User: The target is a DUF2283 domain-containing protein from Actinomycetota. Its sequence: MTLTLGGITFDRVVYDADGDVLYLHVGDPSTAVEFEGVPEGHHVRYAVDGSLVGITLLSPKWLLEHDGEIVLTLPERTIRATDLRPVLAAV

The starting nanobody: QVQLVESGGGLVQVGGSLRLSCVVSGSDFSSYEVGWYRQAPGKRREMVADILSNGNALYAGSVKGRFTISRDNAKKTSYLQMNNVKPEDTGVYYCRLENWEPYWGQGTQVTVSS

The two are predicted to dock like this:
């Protein structure tokens, strides 16, 4: 399963329904050497070359139900997701 | 299969210290990030600290300077050292392996009393 957000295609997509956490990665997670929290409470992960290789979305089902969208504010762009139902229902 | 067991929770006085442990089995622990999260009643689960396989750590602003996450790959264990605890630190604390092993443990209760 793949998912494209913010112009990035994640080839590893895992939703943990018990915790309401969605994990997105490009390739091997061990390539991440840095991570940071965004203002919205999610995490992003960067490889050594500065490329974004991972996103952890906290409470995505709750946010979509409550707010209608999920927003991640990054220094260079803002990522918005409004429909993740296929991914969230796959659990 | 991956199993995660949190321990070390309990009652602690404001300003006190507590050390939580997360023992992992069934995985190559050294290859994974370990995240610590907490959940207070009626609130959504929130990140507390996260430690990469290379040892780099991220902390929530509310705990930075008070909590320290560490890992011992030989024991397949992550630790969360909680110092100078506050009432808002009360909750169930969970660990998890990031991304490849999206399991939560059962959690360990931390209760901060005045």
């Amino acid at each position: 399963m793949t998912l494209t957000l913010g112009g990035i295609t994640f080839d590893r997509v895992v939703y943990d329904a018990d915790g309401d956490v969605l994990y997105l990665h490009v390739g091997d997670p061990s390539t991440a050497v840095e991570f940071e929290g965004v203002p919205e409470g999610h995490h992003v992960r960067y490889a050594v070359d500065g490329s974004l290789v991972g996103i952890t979305l906290l409470s995505p089902k709750w946010l979509l139900e409550h707010d209608g969208e999920i927003v991640l504010t990054l220094p260079e762009r803002t990522i918005r997701a409004t429909d993740l139902r296929p991914v969230l229902a796959a659990v | 299969q991956v199993q995660l067991v949190e321990s070390g929770g309990g009652l602690v006085q404001v300003g006190g210290s507590l050390r939580l442990s997360c023992v992992v089995s069934g995985s190559d622990f050294s290859s994974y990030e370990v995240g610590w999260y907490r959940q207070a009643p009626g609130k959504r689960r929130e990140m507390v600290a996260d430690i990469l396989s290379n040892g780099n750590a991220l902390y929530a602003g509310s705990v930075k300077g008070r909590f320290t996450i560490s890992r011992d790959n030989a024991k397949k264990t992550s630790y969360l050292q909680m110092n100078n605890v506050k009432p808002e630190d009360t909750g169930v604390y969970y660990c998890r392996l990031e991304n490849w092993e999206p399991y939560w443990g059962q959690g360990t209760q931390v209760t901060v009393s005045s």

Where do they meet?

Advisor: Mainly on the target's strands, where hydrophobic and charged side chains mix. All structures and outcomes here are computed, not measured. Numbering is sequential along each chain, not by antibody convention. Each variant is made from the best design so far, the parent.

User: The binder's Asp50, in CDR2, touches target Phe35 and salt-bridges target Arg45. Would you keep or drop glutamate in its place?

Advisor: Either way; predicted binding doesn't shift, so the parent stays. The longer acid preserves the charge and both contacts.

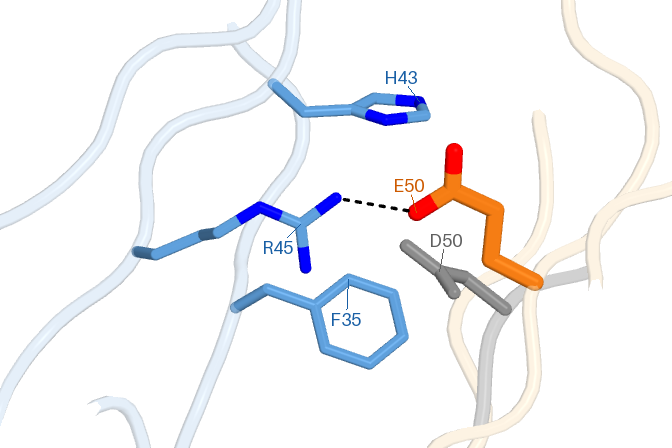
Glutamate (orange) in place of Asp50 (gray), with target Phe35, His43 and Arg45 (blue). Each close-up shows one of several predicted models, with close polar atoms joined by dashes; the text follows the consensus of the predictions, so the two can differ.

User: Take serine in place of Glu33, glycine in place of Leu52 and tyrosine in place of Trp100. The originals' respective target partners include Arg45, Phe35 and Pro29. What happens to the interaction?

Advisor: Nothing notable; the modelled interaction holds, and the parent stays. Gly52 only grazes target Phe35, but Ser33 now meets it, perhaps compensating. Tyr100 retains target Pro29.

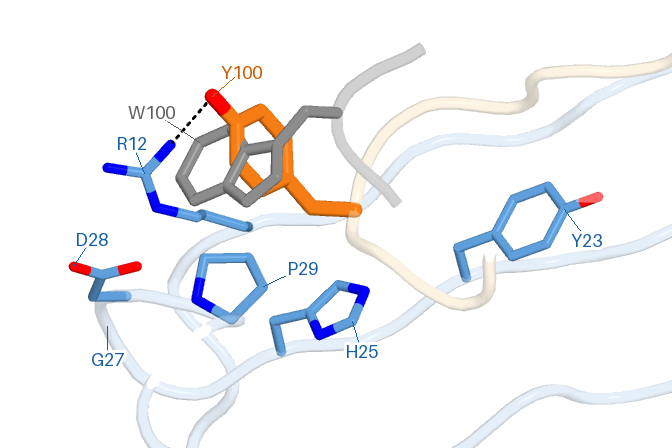
Tyrosine in place of Trp100, with target Arg12, His25 and Pro29.

User: Is binding worse or better with asparagine in place of Asp50, the partner of target Arg45?

Advisor: Far better, as predicted by the model; this becomes the parent. Asn50 gives up the salt bridge but keeps target Phe35, and binder Asn54 gains a hydrogen bond to target Val33. A neutral amide probably costs less to bury beside an aromatic ring than either acid.

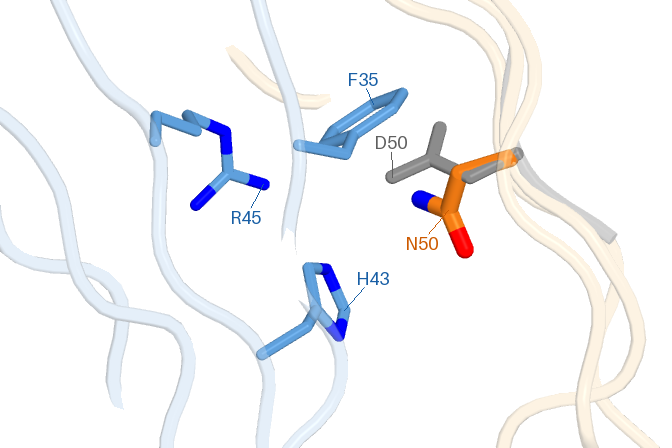
Asparagine in place of Asp50, with target Phe35, His43 and Arg45.

User: Binder Ser53 has no lasting target contact. Briefly: threonine in its place, and binding?

Advisor: Predicted to impair it. Thr53 finds no steady partner either, and binder Trp104 stops packing against target Asp16. The cause is unclear.

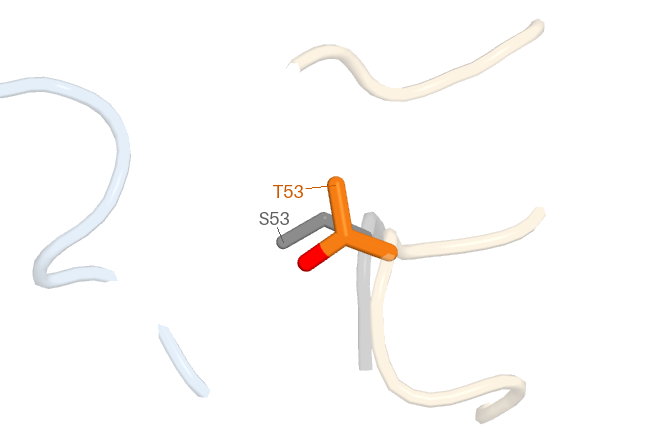
Threonine in place of Ser53, with no target residue nearby.

User: Binder Asn56 hydrogen-bonds target Val33 and Glu34, while in CDR3 Trp100 touches target Arg12 and Pro29, and Pro102 target Val14. With lysine, glycine and phenylalanine in their respective places, where does the variant land?

Advisor: Above the parent in predicted binding, so it takes over. Lys56 salt-bridges target Glu34, Phe102 covers target Val14 and Asp16, and Gly100 makes little contact. No single mutation can take the credit.

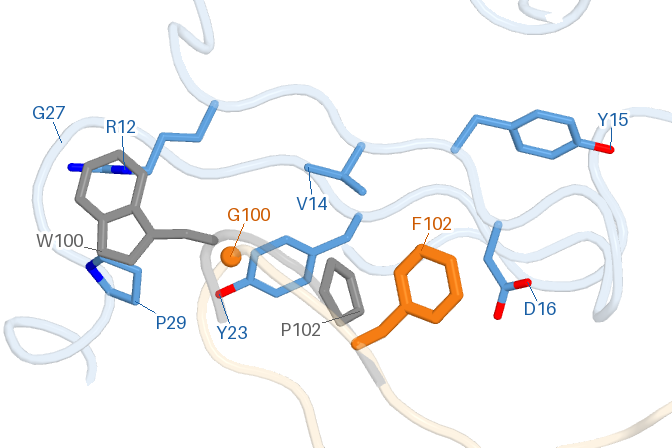
Phenylalanine in place of Pro102 and glycine in place of Trp100, with target Val14, Asp16 and Pro29.

User: Binder Glu33 pairs with target Arg45, Asn54 bonds to target Val33, and Phe102 covers target Val14. Is binding gained or reduced with glutamine, valine and histidine in their respective places?

Advisor: Greatly reduced, in the prediction. The nanobody docks differently: Gln33 meets target Leu58, Val54 grazes target Pro39, and His102 hydrogen-bonds target Tyr23. Together, the old contacts may hold the orientation.

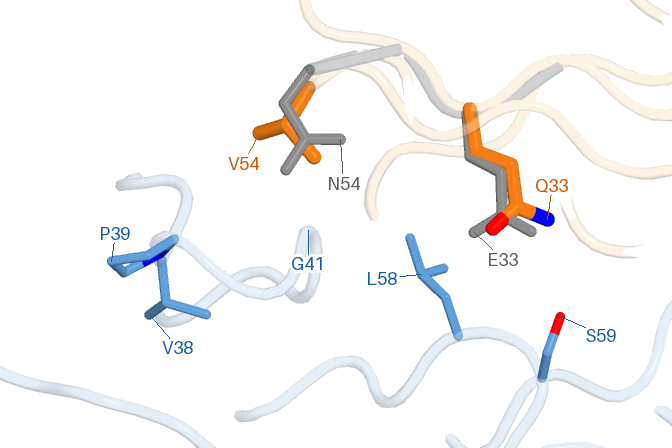
Glutamine in place of Glu33 and valine in place of Asn54, with the parent overlaid on the new pose near target Pro39 and Leu58.

User: Consider aspartate in place of Asn50, proline in place of Ala57 and proline in place of Phe102. Asn50 touches target Phe35, Ala57 grazes it, and Phe102 covers target Val14 and Asp16. Keep or drop?

Advisor: Drop it; predicted binding suffers badly. Asp50 adds a hydrogen bond to target His43, Pro57 stays marginal, and Pro102 misses target Asp16. The restored acid and lost ring are plausible causes.

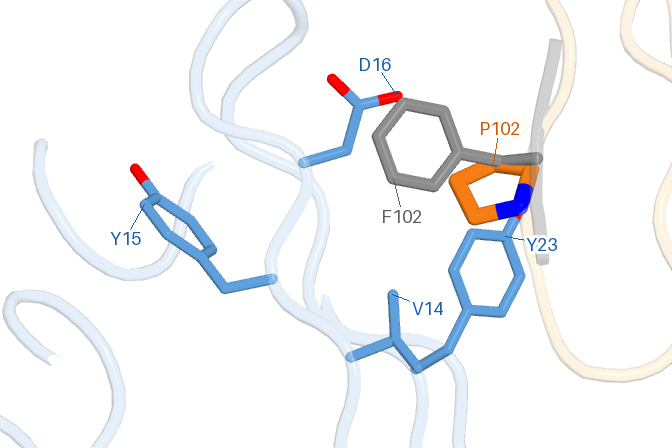
Proline in place of Phe102, with target Val14 and Asp16.

User: Binder Asn50 and Leu52 touch target Phe35, and Asn99 brushes target Pro29. What do aspartate, isoleucine and tyrosine in their respective places do to the interaction?

Advisor: They are predicted to loosen it greatly. Asp50 hydrogen-bonds target His43, Ile52 keeps only target Phe35, and Tyr99 rests on target Pro29 and Ser30. Binder Arg96 loses its salt bridge to target Asp16, possibly compounding the acid's cost.

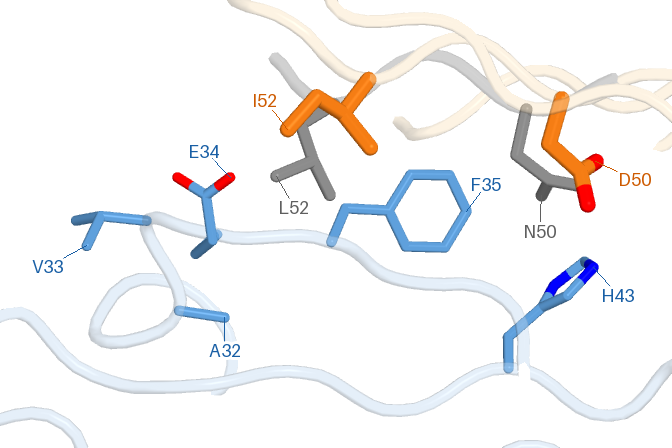
Isoleucine in place of Leu52 and aspartate in place of Asn50, with target Phe35 and His43.

User: Binder Glu98 touches target Tyr23 and salt-bridges target Arg45. Worse or better with tyrosine in its place?

Advisor: Worse, by prediction. Tyr98 keeps target Tyr23 and hydrogen-bonds target His25, which apparently cannot repay losing the salt bridges here and at binder Arg96.

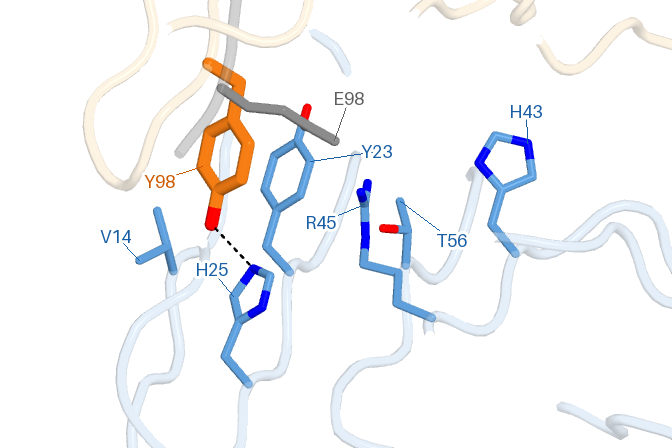
Tyrosine in place of Glu98, with target Tyr23, His25 and Arg45.

User: Briefly: tryptophan in place of Phe102, which lies against target Val14 and Asp16?

Advisor: It impairs modelled binding. Trp102 keeps both partners and hydrogen-bonds target Asp16, but binder Arg96 leaves target Val21. The larger ring may disturb its neighbours.

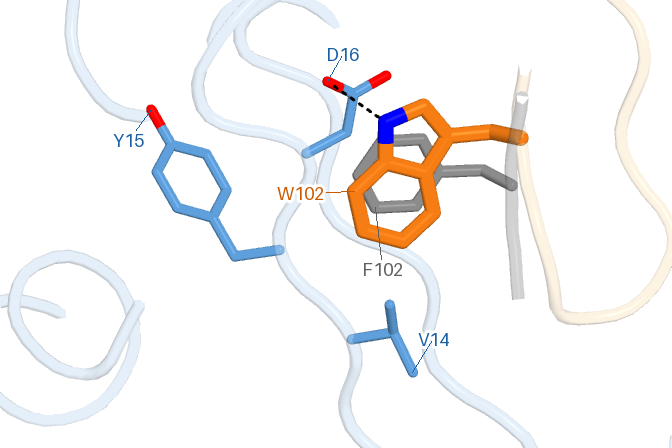
Tryptophan in place of Phe102, with target Val14, Tyr15 and Asp16.

User: Binder Asn50 and Leu52 share target Phe35, while Phe102 covers target Val14. Where does a variant with aspartate, tyrosine and proline in their respective places land?

Advisor: Far below the parent in predicted binding. The pose shifts, with Asp50 and Tyr52 hydrogen-bonding target His43 and Pro102 missing target Val14. The acid may contribute, and tyrosine's own effect can't be separated.

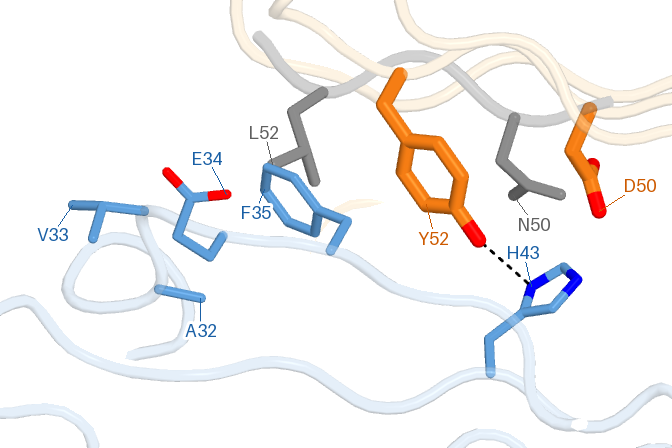
Tyrosine in place of Leu52 and aspartate in place of Asn50, with target Phe35 and His43.

User: Is binding gained or reduced with phenylalanine in place of Asn54, which hydrogen-bonds target Val33's backbone?

Advisor: Reduced, in the model. The ring cannot make that bond and finds no stable packing instead, which likely explains the loss.

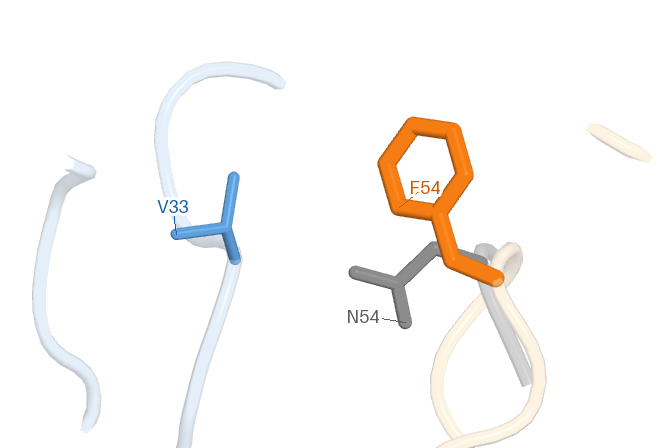
Phenylalanine in place of Asn54, with target Val33.

User: The binder's Leu58 nestles against target Phe35, Glu36, Gly37 and His43. Keep or drop phenylalanine in its place?

Advisor: Drop it; computed binding suffers severely. Phe58 loses target Gly37 and His43, suggesting that a flat ring fits this niche less well than branched leucine.

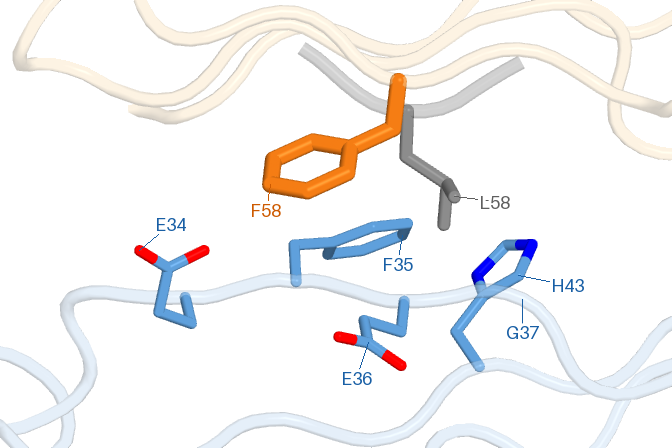
Phenylalanine in place of binder Leu58, with target Phe35, Glu36, Gly37 and His43.

User: Binder Glu33, in CDR1, touches target Phe35 and salt-bridges target Arg45. Say what tyrosine in its place does.

Advisor: It sharply loosens the predicted interaction. Tyr33 keeps target Phe35 without the bridge, and CDR2 loses some packing on target Val33 and Glu34. Bulk may matter more than charge, since serine is tolerated here in an earlier combination.

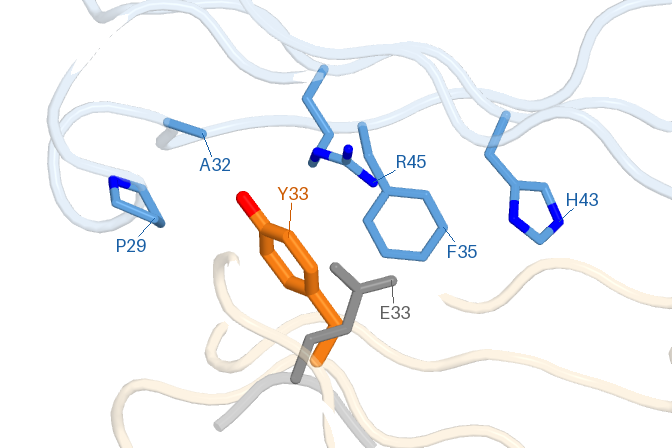
Tyrosine in place of Glu33, with target Phe35 and Arg45.

User: Binder Asn50 and Ala57 sit by target Phe35, and Glu98 pairs with target Arg45. Worse or better with aspartate, leucine and lysine in their respective places?

Advisor: Predicted to be far worse. The placement is too uncertain to read contacts from. Lys98 might repel target Arg45, adding to the cost of Asp50.

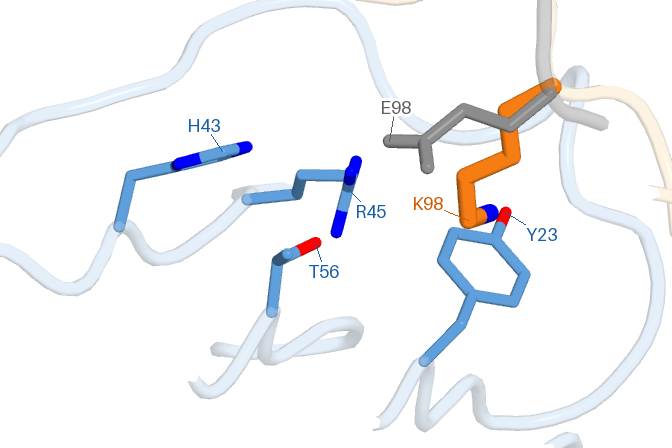
Lysine in place of Glu98, overlaid on the parent's pose near target Tyr23 and Arg45.

User: Briefly: phenylalanine in place of Leu52, which lies along target Val33, Glu34 and Phe35?

Advisor: It greatly improves predicted binding, and this becomes the parent. The pose shifts: Phe52 meets target Phe35 and His43, Asn50 moves onto that histidine, and framework Tyr37 and Arg44 engage target Val21 and Ser59. Aromatic packing and the new seating seem to outweigh binder Glu33's lost salt bridge.

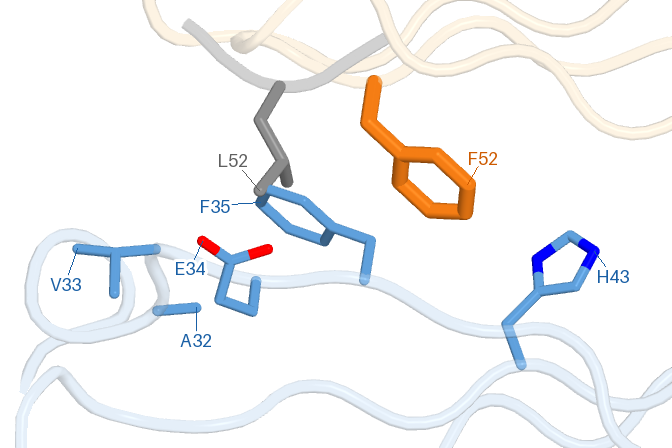
Phenylalanine in place of Leu52, with target Val33, Phe35 and His43.

User: Where does the variant land with asparagine in place of Phe52, which touches target Phe35 and His43?

Advisor: Far below the parent, by prediction. Asn52 keeps target Phe35, but both it and Asn50 lose target His43. Although binder Glu33's bridge returns, a small amide apparently cannot replace the ring.

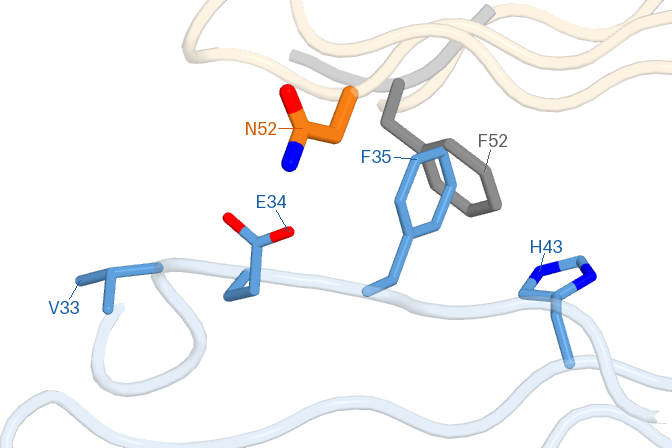
Asparagine in place of Phe52, with target Phe35 and His43.

User: Binder Ser53 grazes target Phe35, Arg96 salt-bridges target Asp16, and Asn99 brushes target Pro29. Is binding gained or reduced with tyrosine, glutamine and phenylalanine in their respective places?

Advisor: Greatly reduced, in the model. Tyr53 hydrogen-bonds target Ala32's backbone and Phe99 meets target Pro29 and Ser30, but Gln96 has no steady partner. Losing arginine is a likely, though not isolated, cause.

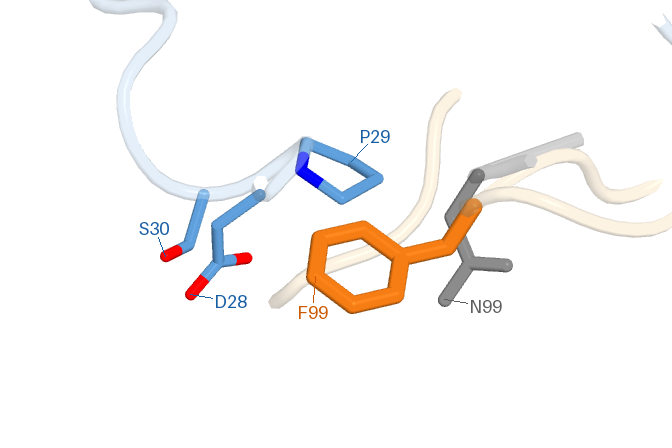
Phenylalanine in place of Asn99, with target Asp28, Pro29 and Ser30.

User: Which design comes out best?

Advisor: The one carrying Asn50, Phe52, Lys56, Gly100 and Phe102. It is predicted to bind far better than the start, with a confidently modelled interface.

Its sequence: QVQLVESGGGLVQVGGSLRLSCVVSGSDFSSYEVGWYRQAPGKRREMVANIFSNGKALYAGSVKGRFTISRDNAKKTSYLQMNNVKPEDTGVYYCRLENGEFYWGQGTQVTVSS

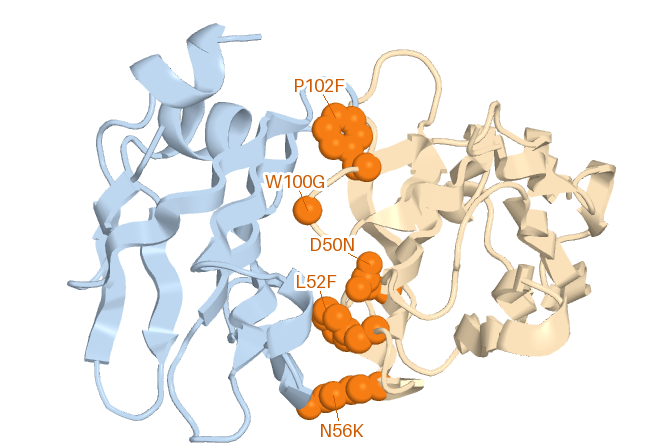
The whole final complex, target pale blue and binder pale orange, with mutated side chains as orange spheres.

User: What does this target want from a binder?

Advisor: Around target Phe35 and His43, the predictions favor an uncharged patch of CDR2: asparagine at 50, phenylalanine at 52, asparagine at 54 and leucine at 58. Beside it, Lys56 ends up paired with target Glu36.

Around target Val14 and Asp16, they favor a positive charge at binder 96 and phenylalanine over tryptophan at 102, supported by a hydrogen bond from binder Trp104. Binder Glu98 rests on target Tyr23, and framework Tyr37, Arg44 and Met47 extend the interface.

They disfavor an acid at binder 50, asparagine at 52, threonine at 53, and the aromatic replacements tried at 33, 54, 58 and 98. A new hydrogen bond or a bigger ring appears to help only if the surrounding fit also suits it.